A phenylalanine, flanked by isoleucine and leucine in a hydrophobic loop, is the landmark of this site on a redoxin domain-containing protein from Aquificaceae. The binder is a 93-residue minibinder. All structures and changes in binding here are predicted, not measured.

Target: MIKALLFFIFLILLSCKEETIYDLTFFDLSGRAVKIGSQGNKLLLYVWSGTCIGHTEDLKVLNSNYEKLTKDYLVVSVAVFMTSEGIKEFLQKVKIEPRFPILADPKGNLTEIEKLIFLPATLVFTPEGKLLNNYPRFPLQRLMSGLHHHY

Starting binder: EDELDELEEFLDSGDLSPLQRFLFKSAIYFIEIFLLGGGDGSDEDIDDDDAINAAENFLHFLKKAKFDNDEAYELLNKVFKELLKKLKERARQ

Modelled complex:
Amino acid sequence: MIKALLFFIFLILLSCKEETIYDLTFFDLSGRAVKIGSQGNKLLLYVWSGTCIGHTEDLKVLNSNYEKLTKDYLVVSVAVFMTSEGIKEFLQKVKIEPRFPILADPKGNLTEIEKLIFLPATLVFTPEGKLLNNYPRFPLQRLMSGLHHHY
Amino acid sequence: EDELDELEEFLDSGDLSPLQRFLFKSAIYFIEIFLLGGGDGSDEDIDDDDAINAAENFLHFLKKAKFDNDEAYELLNKVFKELLKKLKERARQ
Repeated sequence: MIKALLFFIFLILLSCKEETIYDLTFFDLSGRAVKIGSQGNKLLLYVWSGTCIGHTEDLKVLNSNYEKLTKDYLVVSVAVFMTSEGIKEFLQKVKIEPRFPILADPKGNLTEIEKLIFLPATLVFTPEGKLLNNYPRFPLQRLMSGLHHHY
Repeated sequence: EDELDELEEFLDSGDLSPLQRFLFKSAIYFIEIFLLGGGDGSDEDIDDDDAINAAENFLHFLKKAKFDNDEAYELLNKVFKELLKKLKERARQ
């Protein structure tokens, strides 16, 4: 009996492991709840909000380099403290047709599990959801250096 | 620092919205990394220009965010303005 109780306590403690980026629920541009699905690659996550500075240019640079980046990264963007509708209005105003997923995080749930000192920022995660890098804005040159694979 | 303690008390109060919590945590982290020299090693390649830009972006975000809690707003505004001033003075050396 005591061993079964200790086993349940141990299982509960395992279930209380810290959330990763893959455990968070976001919303796609249609307003549907989605999770970022780990696919065995590093995650390149561009994080912004509508009141940021520089995010329009960053999104354009990301869009232009999308195919190269997806060779080695799962590429996703999250807009914190924005609704799906607010994101759509922004994209229409700046005339961006994104080639990558842009997800809404209207409650800013991402900010509860990751320390953000930059906004906008580019975060790189392991396939397991551990943070590897935290860059200001979208530093294409530094990200391209990190994409270099030995063949 | 006294500002760090004040920010932490506010954060622990539990009366903050998710956006306010984000800004308070960012301010605390900013003080720890840039003014106190205590980082955990994951963010160490941040130069003065990046730090100044980050502080300016947070002030911009704060002004746009519109708070219901004037006390929280005034504290964050004071803290980020002081951070920006100190970072700019340090960059001029």

Edits are always to the binder, and each variant is compared with the template, the best design so far.

I only have budget for variants that improve predicted binding. Does one with proline in place of Asp45 and serines in place of Ala54 and Asn57 qualify? Asp45 grazes target Arg142, Ala54 rests on target Phe118, and Asn57 skims target Ile53, Leu119 and Pro120.

It qualifies; predicted binding goes up, and this becomes the template. Both serines hydrogen-bond to the target backbone at Leu119, and Ser57 also at Ile53. Pro45 stays peripheral, while binder Glu44 gains a salt bridge to target Arg142. Small hydroxyl groups plausibly suit this exposed backbone, though no edit is tested alone.

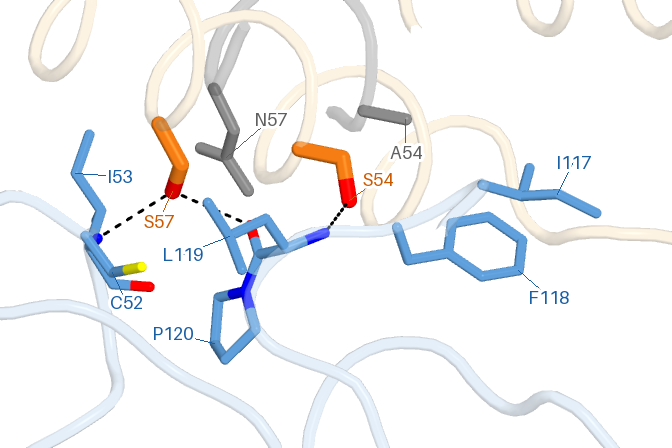
Serines in place of Ala54 and Asn57 near target Ile53, Phe118 and Leu119, with old side chains gray, new ones orange and target residues blue. Throughout, dashed lines are the polar contacts of just the one model drawn; some don't hold up in repeat predictions, and the text doesn't count them.

What consequence do tryptophan in place of Tyr29 and tyrosine in place of Phe61 have for binding? Tyr29 lies against target Lys115, and Phe61 against target Phe81 and Leu119.

Predicted binding becomes weaker. Trp29 keeps its partner, while Tyr61 trades target Phe81 for Ser49 and Thr51. Binder Lys25 and Asn53 lose hydrogen bonds to the target backbone, suggesting that the larger rings nudge the helices out of position.

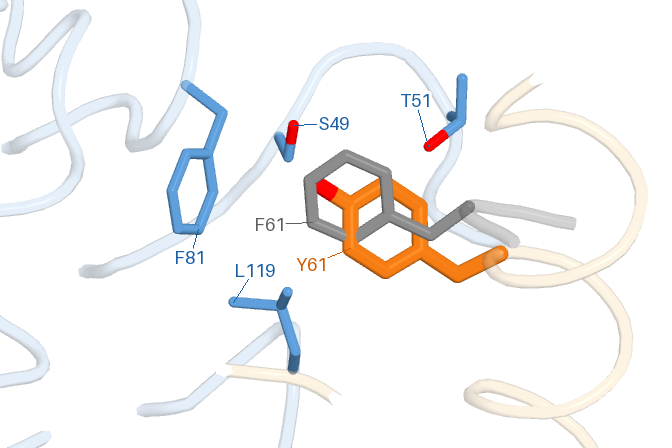
Tyrosine in place of Phe61, with target Ser49, Thr51, Phe81 and Leu119.

How does a variant with glutamate in place of Pro18, leucine in place of Tyr29 and threonine in place of Ser54 compare with the template? Pro18 brushes target Phe81, Lys107 and Glu112, Tyr29 meets target Lys115, and Ser54 engages target Phe118 and Leu119.

It is predicted to underperform. Leu29 shifts to target Ile117, and Thr54 still touches target Phe118 but loses the backbone hydrogen bond. Threonine's extra methyl may keep its hydroxyl from lining up.

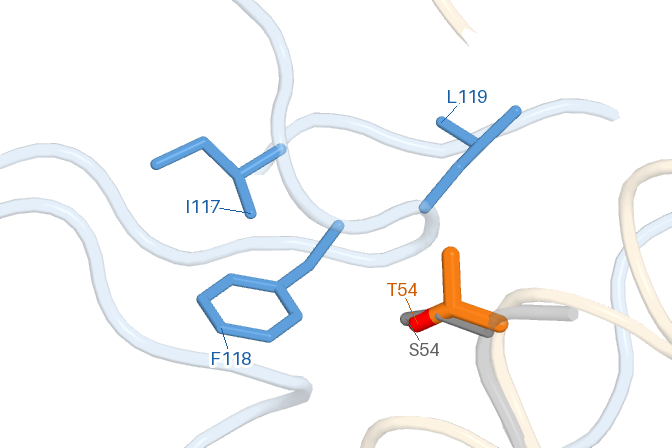
Threonine in place of Ser54, beside target Ile117, Phe118 and Leu119.

How should a variant with tyrosine in place of Asp50 and glutamate in place of Asn53 be ranked? Asp50 touches target Pro136, and Asn53 lies against target Ile53, hydrogen-bonding to its backbone.

Below the template in predicted binding. Tyr50 spreads over target Phe118, Pro136 and Arg137, and Glu53 forms a salt bridge with that arginine. However, binder positions 53 and 57 each lose a bond to the target backbone, which may outweigh the gains.

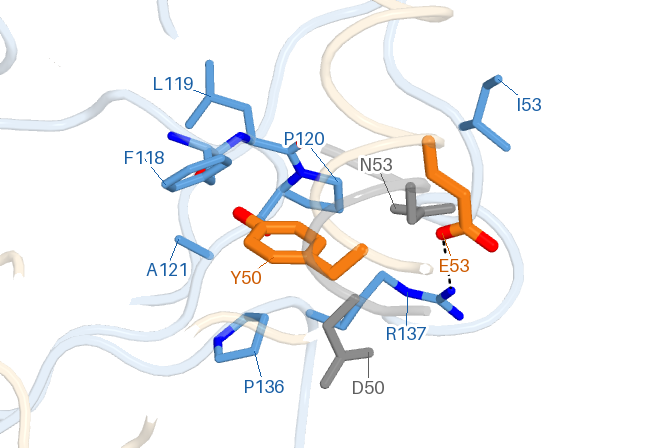
Tyrosine in place of Asp50 and glutamate in place of Asn53, near target Phe118, Pro136 and Arg137.

How would you describe the impact of leucine in place of Ser42, arginine in place of His60 and methionine in place of Phe61? Ser42 has no lasting partner, His60 touches target Ile53, and Phe61 touches target Phe81 and Leu119.

Positive, by prediction, and all three edits enter the template. Leu42 reaches target Ile117 and Phe118, Arg60 spans target Thr51 and Ile53, and Met61 makes only light contact. Covering more of the hydrophobic loop is a likely benefit, though the credit cannot be divided.

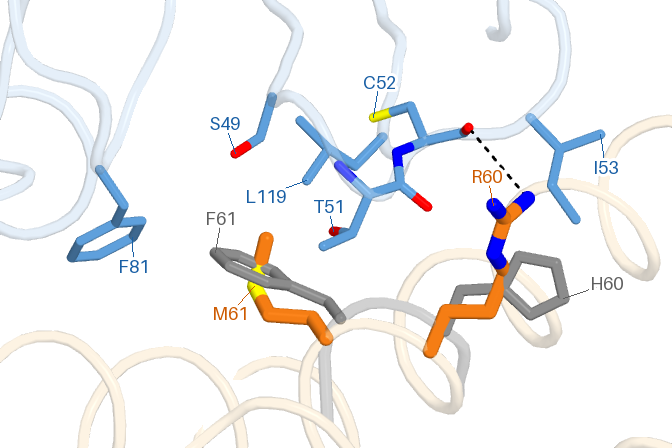
Arginine in place of His60 and methionine in place of Phe61, near target Thr51, Ile53 and Leu119.

Is a variant with tryptophan in place of Leu19 and tyrosine in place of Phe30 affinity-enhancing, affinity-reducing or neutral? Leu19 sits on target Phe81, and Phe30 grazes target Ile117.

Strongly affinity-reducing, as modelled. Trp19 keeps its partner and Tyr30 hydrogen-bonds to the backbone of target Ile117, while binder Lys25 loses its bond to target Thr111. These contacts do not explain so large a drop.

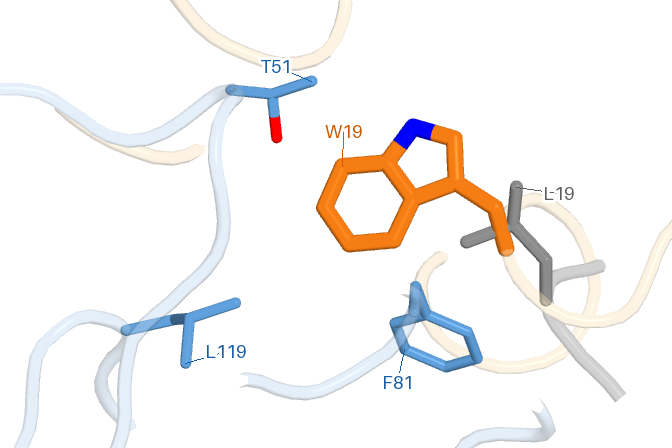
Tryptophan in place of Leu19, with target Thr51, Phe81 and Leu119.

On a budget reserved for improvements, does a variant with aspartate in place of Arg21, tryptophan in place of Phe22 and methionine in place of Ile46 qualify? Arg21 forms a salt bridge with target Glu112, Phe22 nestles among target Phe81, Thr111, Leu116 and Leu119, and Ile46 touches target Phe118.

It doesn't; predicted binding falls steeply. The modelled complex is too uncertain to assign contacts. Aspartate may repel target Glu112, and tryptophan may overfill the pocket.

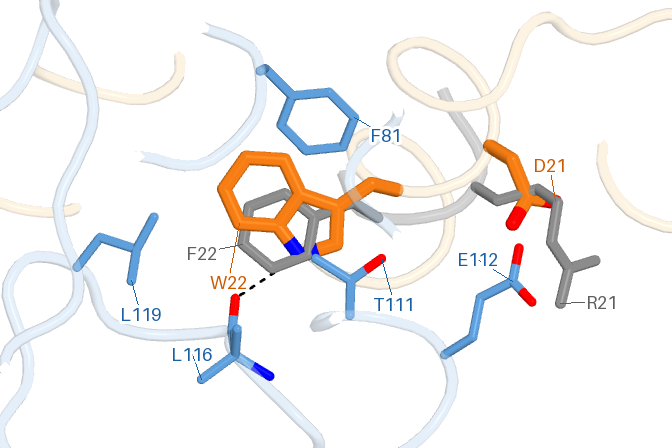
Aspartate in place of Arg21 and tryptophan in place of Phe22, with target Phe81, Glu112 and Leu116.

What consequence follows from methionine in place of Phe30, lysine in place of Glu44 and asparagine in place of Ser57? Phe30 skims target Ile117, Glu44 pairs with target Arg142, and Ser57 bonds to the target backbone at Ile53 and Leu119.

Essentially none; predicted binding is about unchanged, and the template stays. Met30 remains marginal, Asn57 keeps the backbone bonds, and Lys44 puts positive charge beside target Arg142. The salt bridge seems dispensable, unless new packing elsewhere compensates.

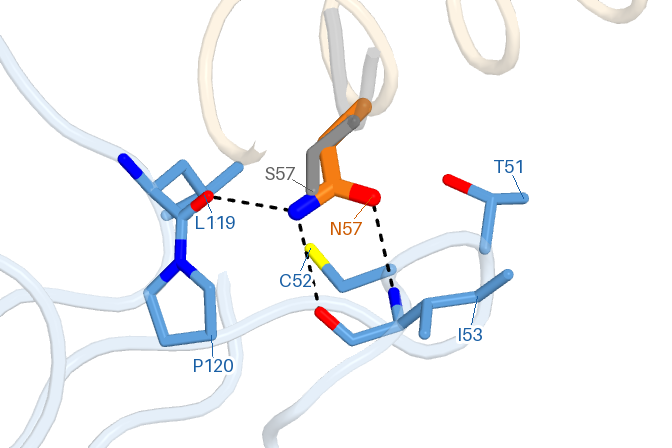
Asparagine in place of Ser57, near target Cys52, Ile53 and Leu119.

How does the binder fare with lysine in place of Glu44, glutamate in place of Asn53 and lysine in place of Arg60? Glu44 pairs with target Arg142, Asn53 bonds to the backbone of target Ile53, and Arg60 lies across target Thr51 and Ile53.

It is expected to underperform the template. Lys44 has no stable contact, Lys60 only brushes the target, and Glu53 again swaps its backbone bond for a salt bridge to target Arg137. A looser hold around target Ile53 is a plausible cause.

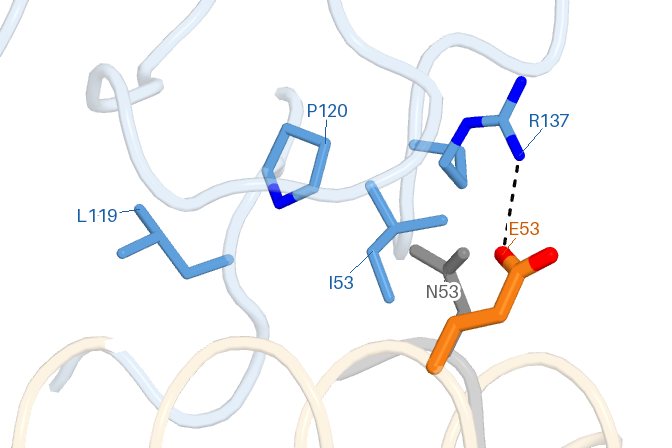
Glutamate in place of Asn53, with target Ile53 and Arg137.

Where does a variant with valine in place of Phe30 and tryptophan in place of Ile33 rank? Both old residues meet target Ile117, Phe30 only faintly.

Above the template in predicted binding, so it takes over. Val30 touches target Phe118, and Trp33 covers target Ile117 and Phe118. Binder Asp43 also gains a backbone-to-backbone hydrogen bond with Asn134 on a target strand. The small and large side chains together probably fit the hydrophobic loop more closely.

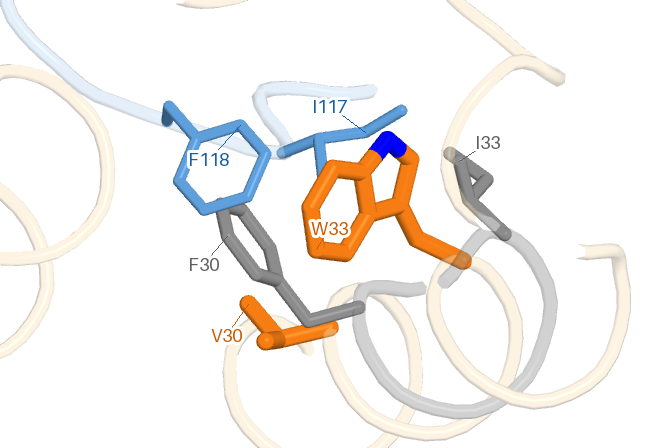
Valine in place of Phe30 and tryptophan in place of Ile33, beside target Ile117 and Phe118.

What is the impact of glutamines in place of Ser26 and Asp50, with glutamate in place of Asn53? Ser26 grazes target Leu116, Asp50 now forms a salt bridge with target Arg137, and Asn53 rests on target Ile53.

Strongly negative, by prediction. Gln26 bonds to the target backbone at Leu116 and Ile117, and the salt bridge passes from binder position 50 to Glu53. That may be a poor exchange, but the contacts leave the size of the loss unexplained.

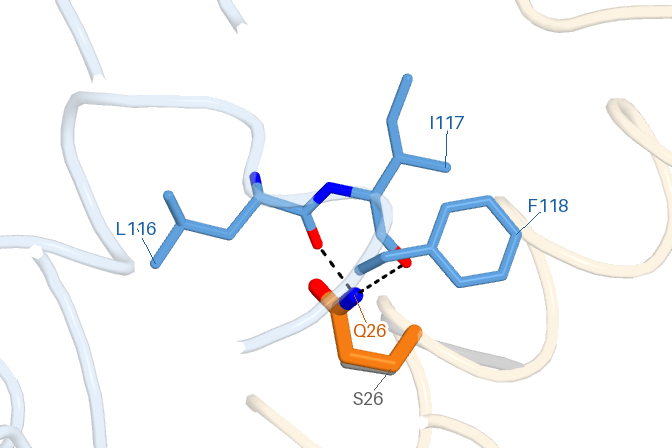
Glutamine in place of Ser26, near target Leu116, Ile117 and Phe118.

How would you classify a variant with valine in place of Asp43 and phenylalanine in place of Met61? Asp43 hydrogen-bonds to target Asn134 and touches Asn133 and Tyr135 on either side, while Met61 contacts target Thr51.

Sharply affinity-reducing, as computed. Val43 leaves the strand for target Ile117 and Phe118, where binder Val30, Trp33 and Leu42 lose contacts. Phe61 meets target Ser49 and Leu119. Valine cannot make aspartate's side-chain hydrogen bond, so the binder loop may lose its anchor.

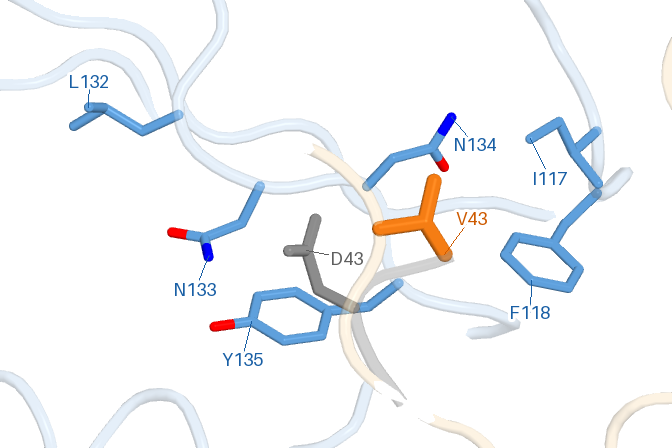
Valine in place of Asp43, with target Ile117, Phe118 and Asn134.

If only improvements earn a place in the budget, does a variant with arginine in place of Glu32, valine in place of Ala51 and tyrosine in place of Asn53 qualify? Glu32 brushes target Lys115, Ala51 touches target Phe118, and Asn53 touches target Ile53.

It doesn't; predicted binding goes far down. Tyr53 reaches target Ile53, Gly54 and Arg137, but neither Arg32 nor Val51 holds a contact. Binder Trp33 loses target Phe118, and binder Asp43 loses its backbone pairing, suggesting that the added bulk unsettles the fit.

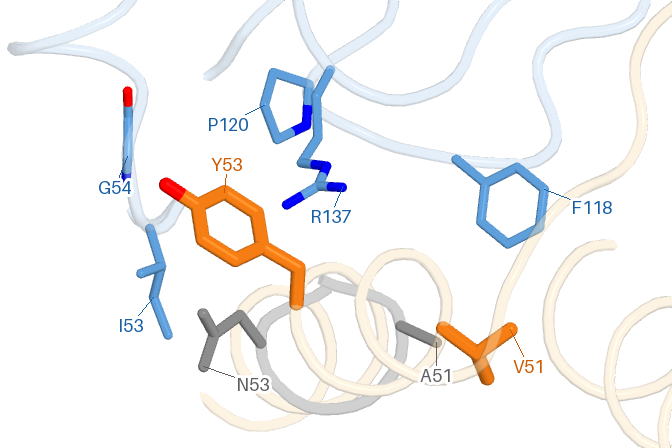
Valine in place of Ala51 and tyrosine in place of Asn53, near target Ile53, Phe118 and Arg137.

What happens to binding with valine in place of Asp43 and glutamine in place of Asp50? Asp43 holds the target strand around Asn134, and Asp50 pairs with target Arg137.

Predicted binding becomes much weaker. Val43 touches target Ile117 and Asn134, and Gln50 keeps its partner without the salt bridge. Binder Leu42 and Glu44 take over the strand pairing, but Leu42 leaves the hydrophobic loop. Lost packing and lost charge pairing could both contribute.

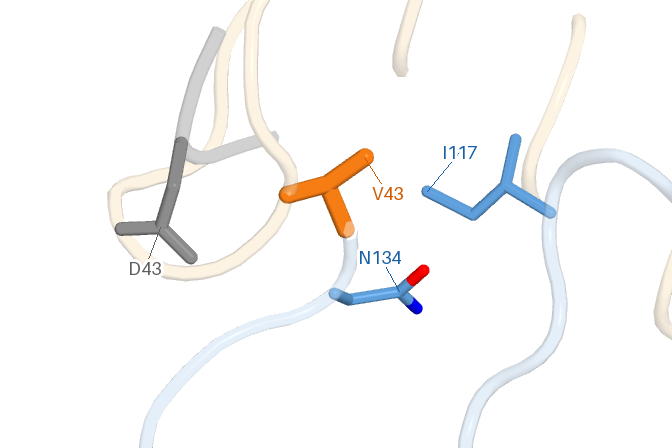
Valine in place of Asp43 near target Ile117 and Asn134, with the old binder overlaid on the new pose.

How does a variant with valine in place of Asp43 and glutamate in place of Asn53 compare with the template? Asp43 lies along target Asn133 to Tyr135, and Asn53 against target Ile53.

It is predicted to underperform by a wide margin. Val43 finds no lasting partner, Glu53 pairs with target Arg137, and binder Tyr29, Val30 and Leu42 lose hydrophobic contacts. Every Val43 variant fares much worse, which points to the aspartate as an anchor, although that edit never appears alone.

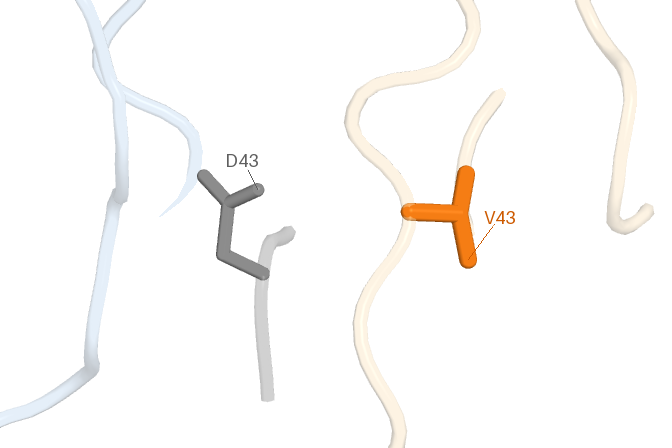
Valine in place of Asp43, with the old binder overlaid on the new pose and no target residue near enough to draw.

The best design overall is the template carrying Val30, Trp33, Leu42, Pro45, Ser54, Ser57, Arg60 and Met61. It is predicted to bind far better than the start, with moderate confidence in its modelled interface.

Final binder: EDELDELEEFLDSGDLSPLQRFLFKSAIYVIEWFLLGGGDGLDEPIDDDDAINSAESFLRMLKKAKFDNDEAYELLNKVFKELLKKLKERARQ

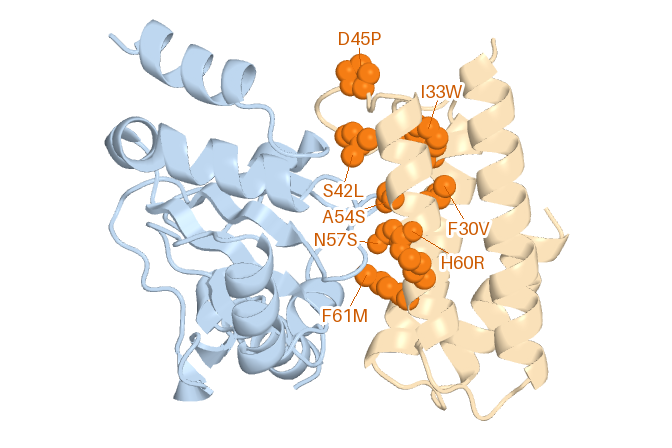
The final complex, with the target pale blue, the binder pale orange and side chains changed from the start as orange spheres.

The predictions favor a binder that surrounds target Ile117 and Phe118 with hydrophobic side chains, here Val30, Trp33, Leu42, Ile46, Ala51 and Phe58. Binder Leu19 and Phe22 cover target Phe81, and positive residues at binder positions 21 and 25 pair with target Glu112. Compact polar residues suit the exposed target backbone: binder Ser54 at Leu119, Ser57 at Thr51 and Cys52, and Asp43 at Asn134. Binder Asp50 offers negative charge to target Arg137, and binder Arg60 lies across target Thr51 and Ile53.

Because edits come in groups, the cautions are inferences. The predictions disfavor variants with valine at binder position 43, glutamate or tyrosine at 53, threonine at 54, an uncharged residue at 50, aspartate at 21, or tryptophan at 19 or 22, and they lean toward methionine over an aromatic ring at 61. They favor preserving the fit around the hydrophobic loop over adding a new salt bridge or hydrogen bond at its expense.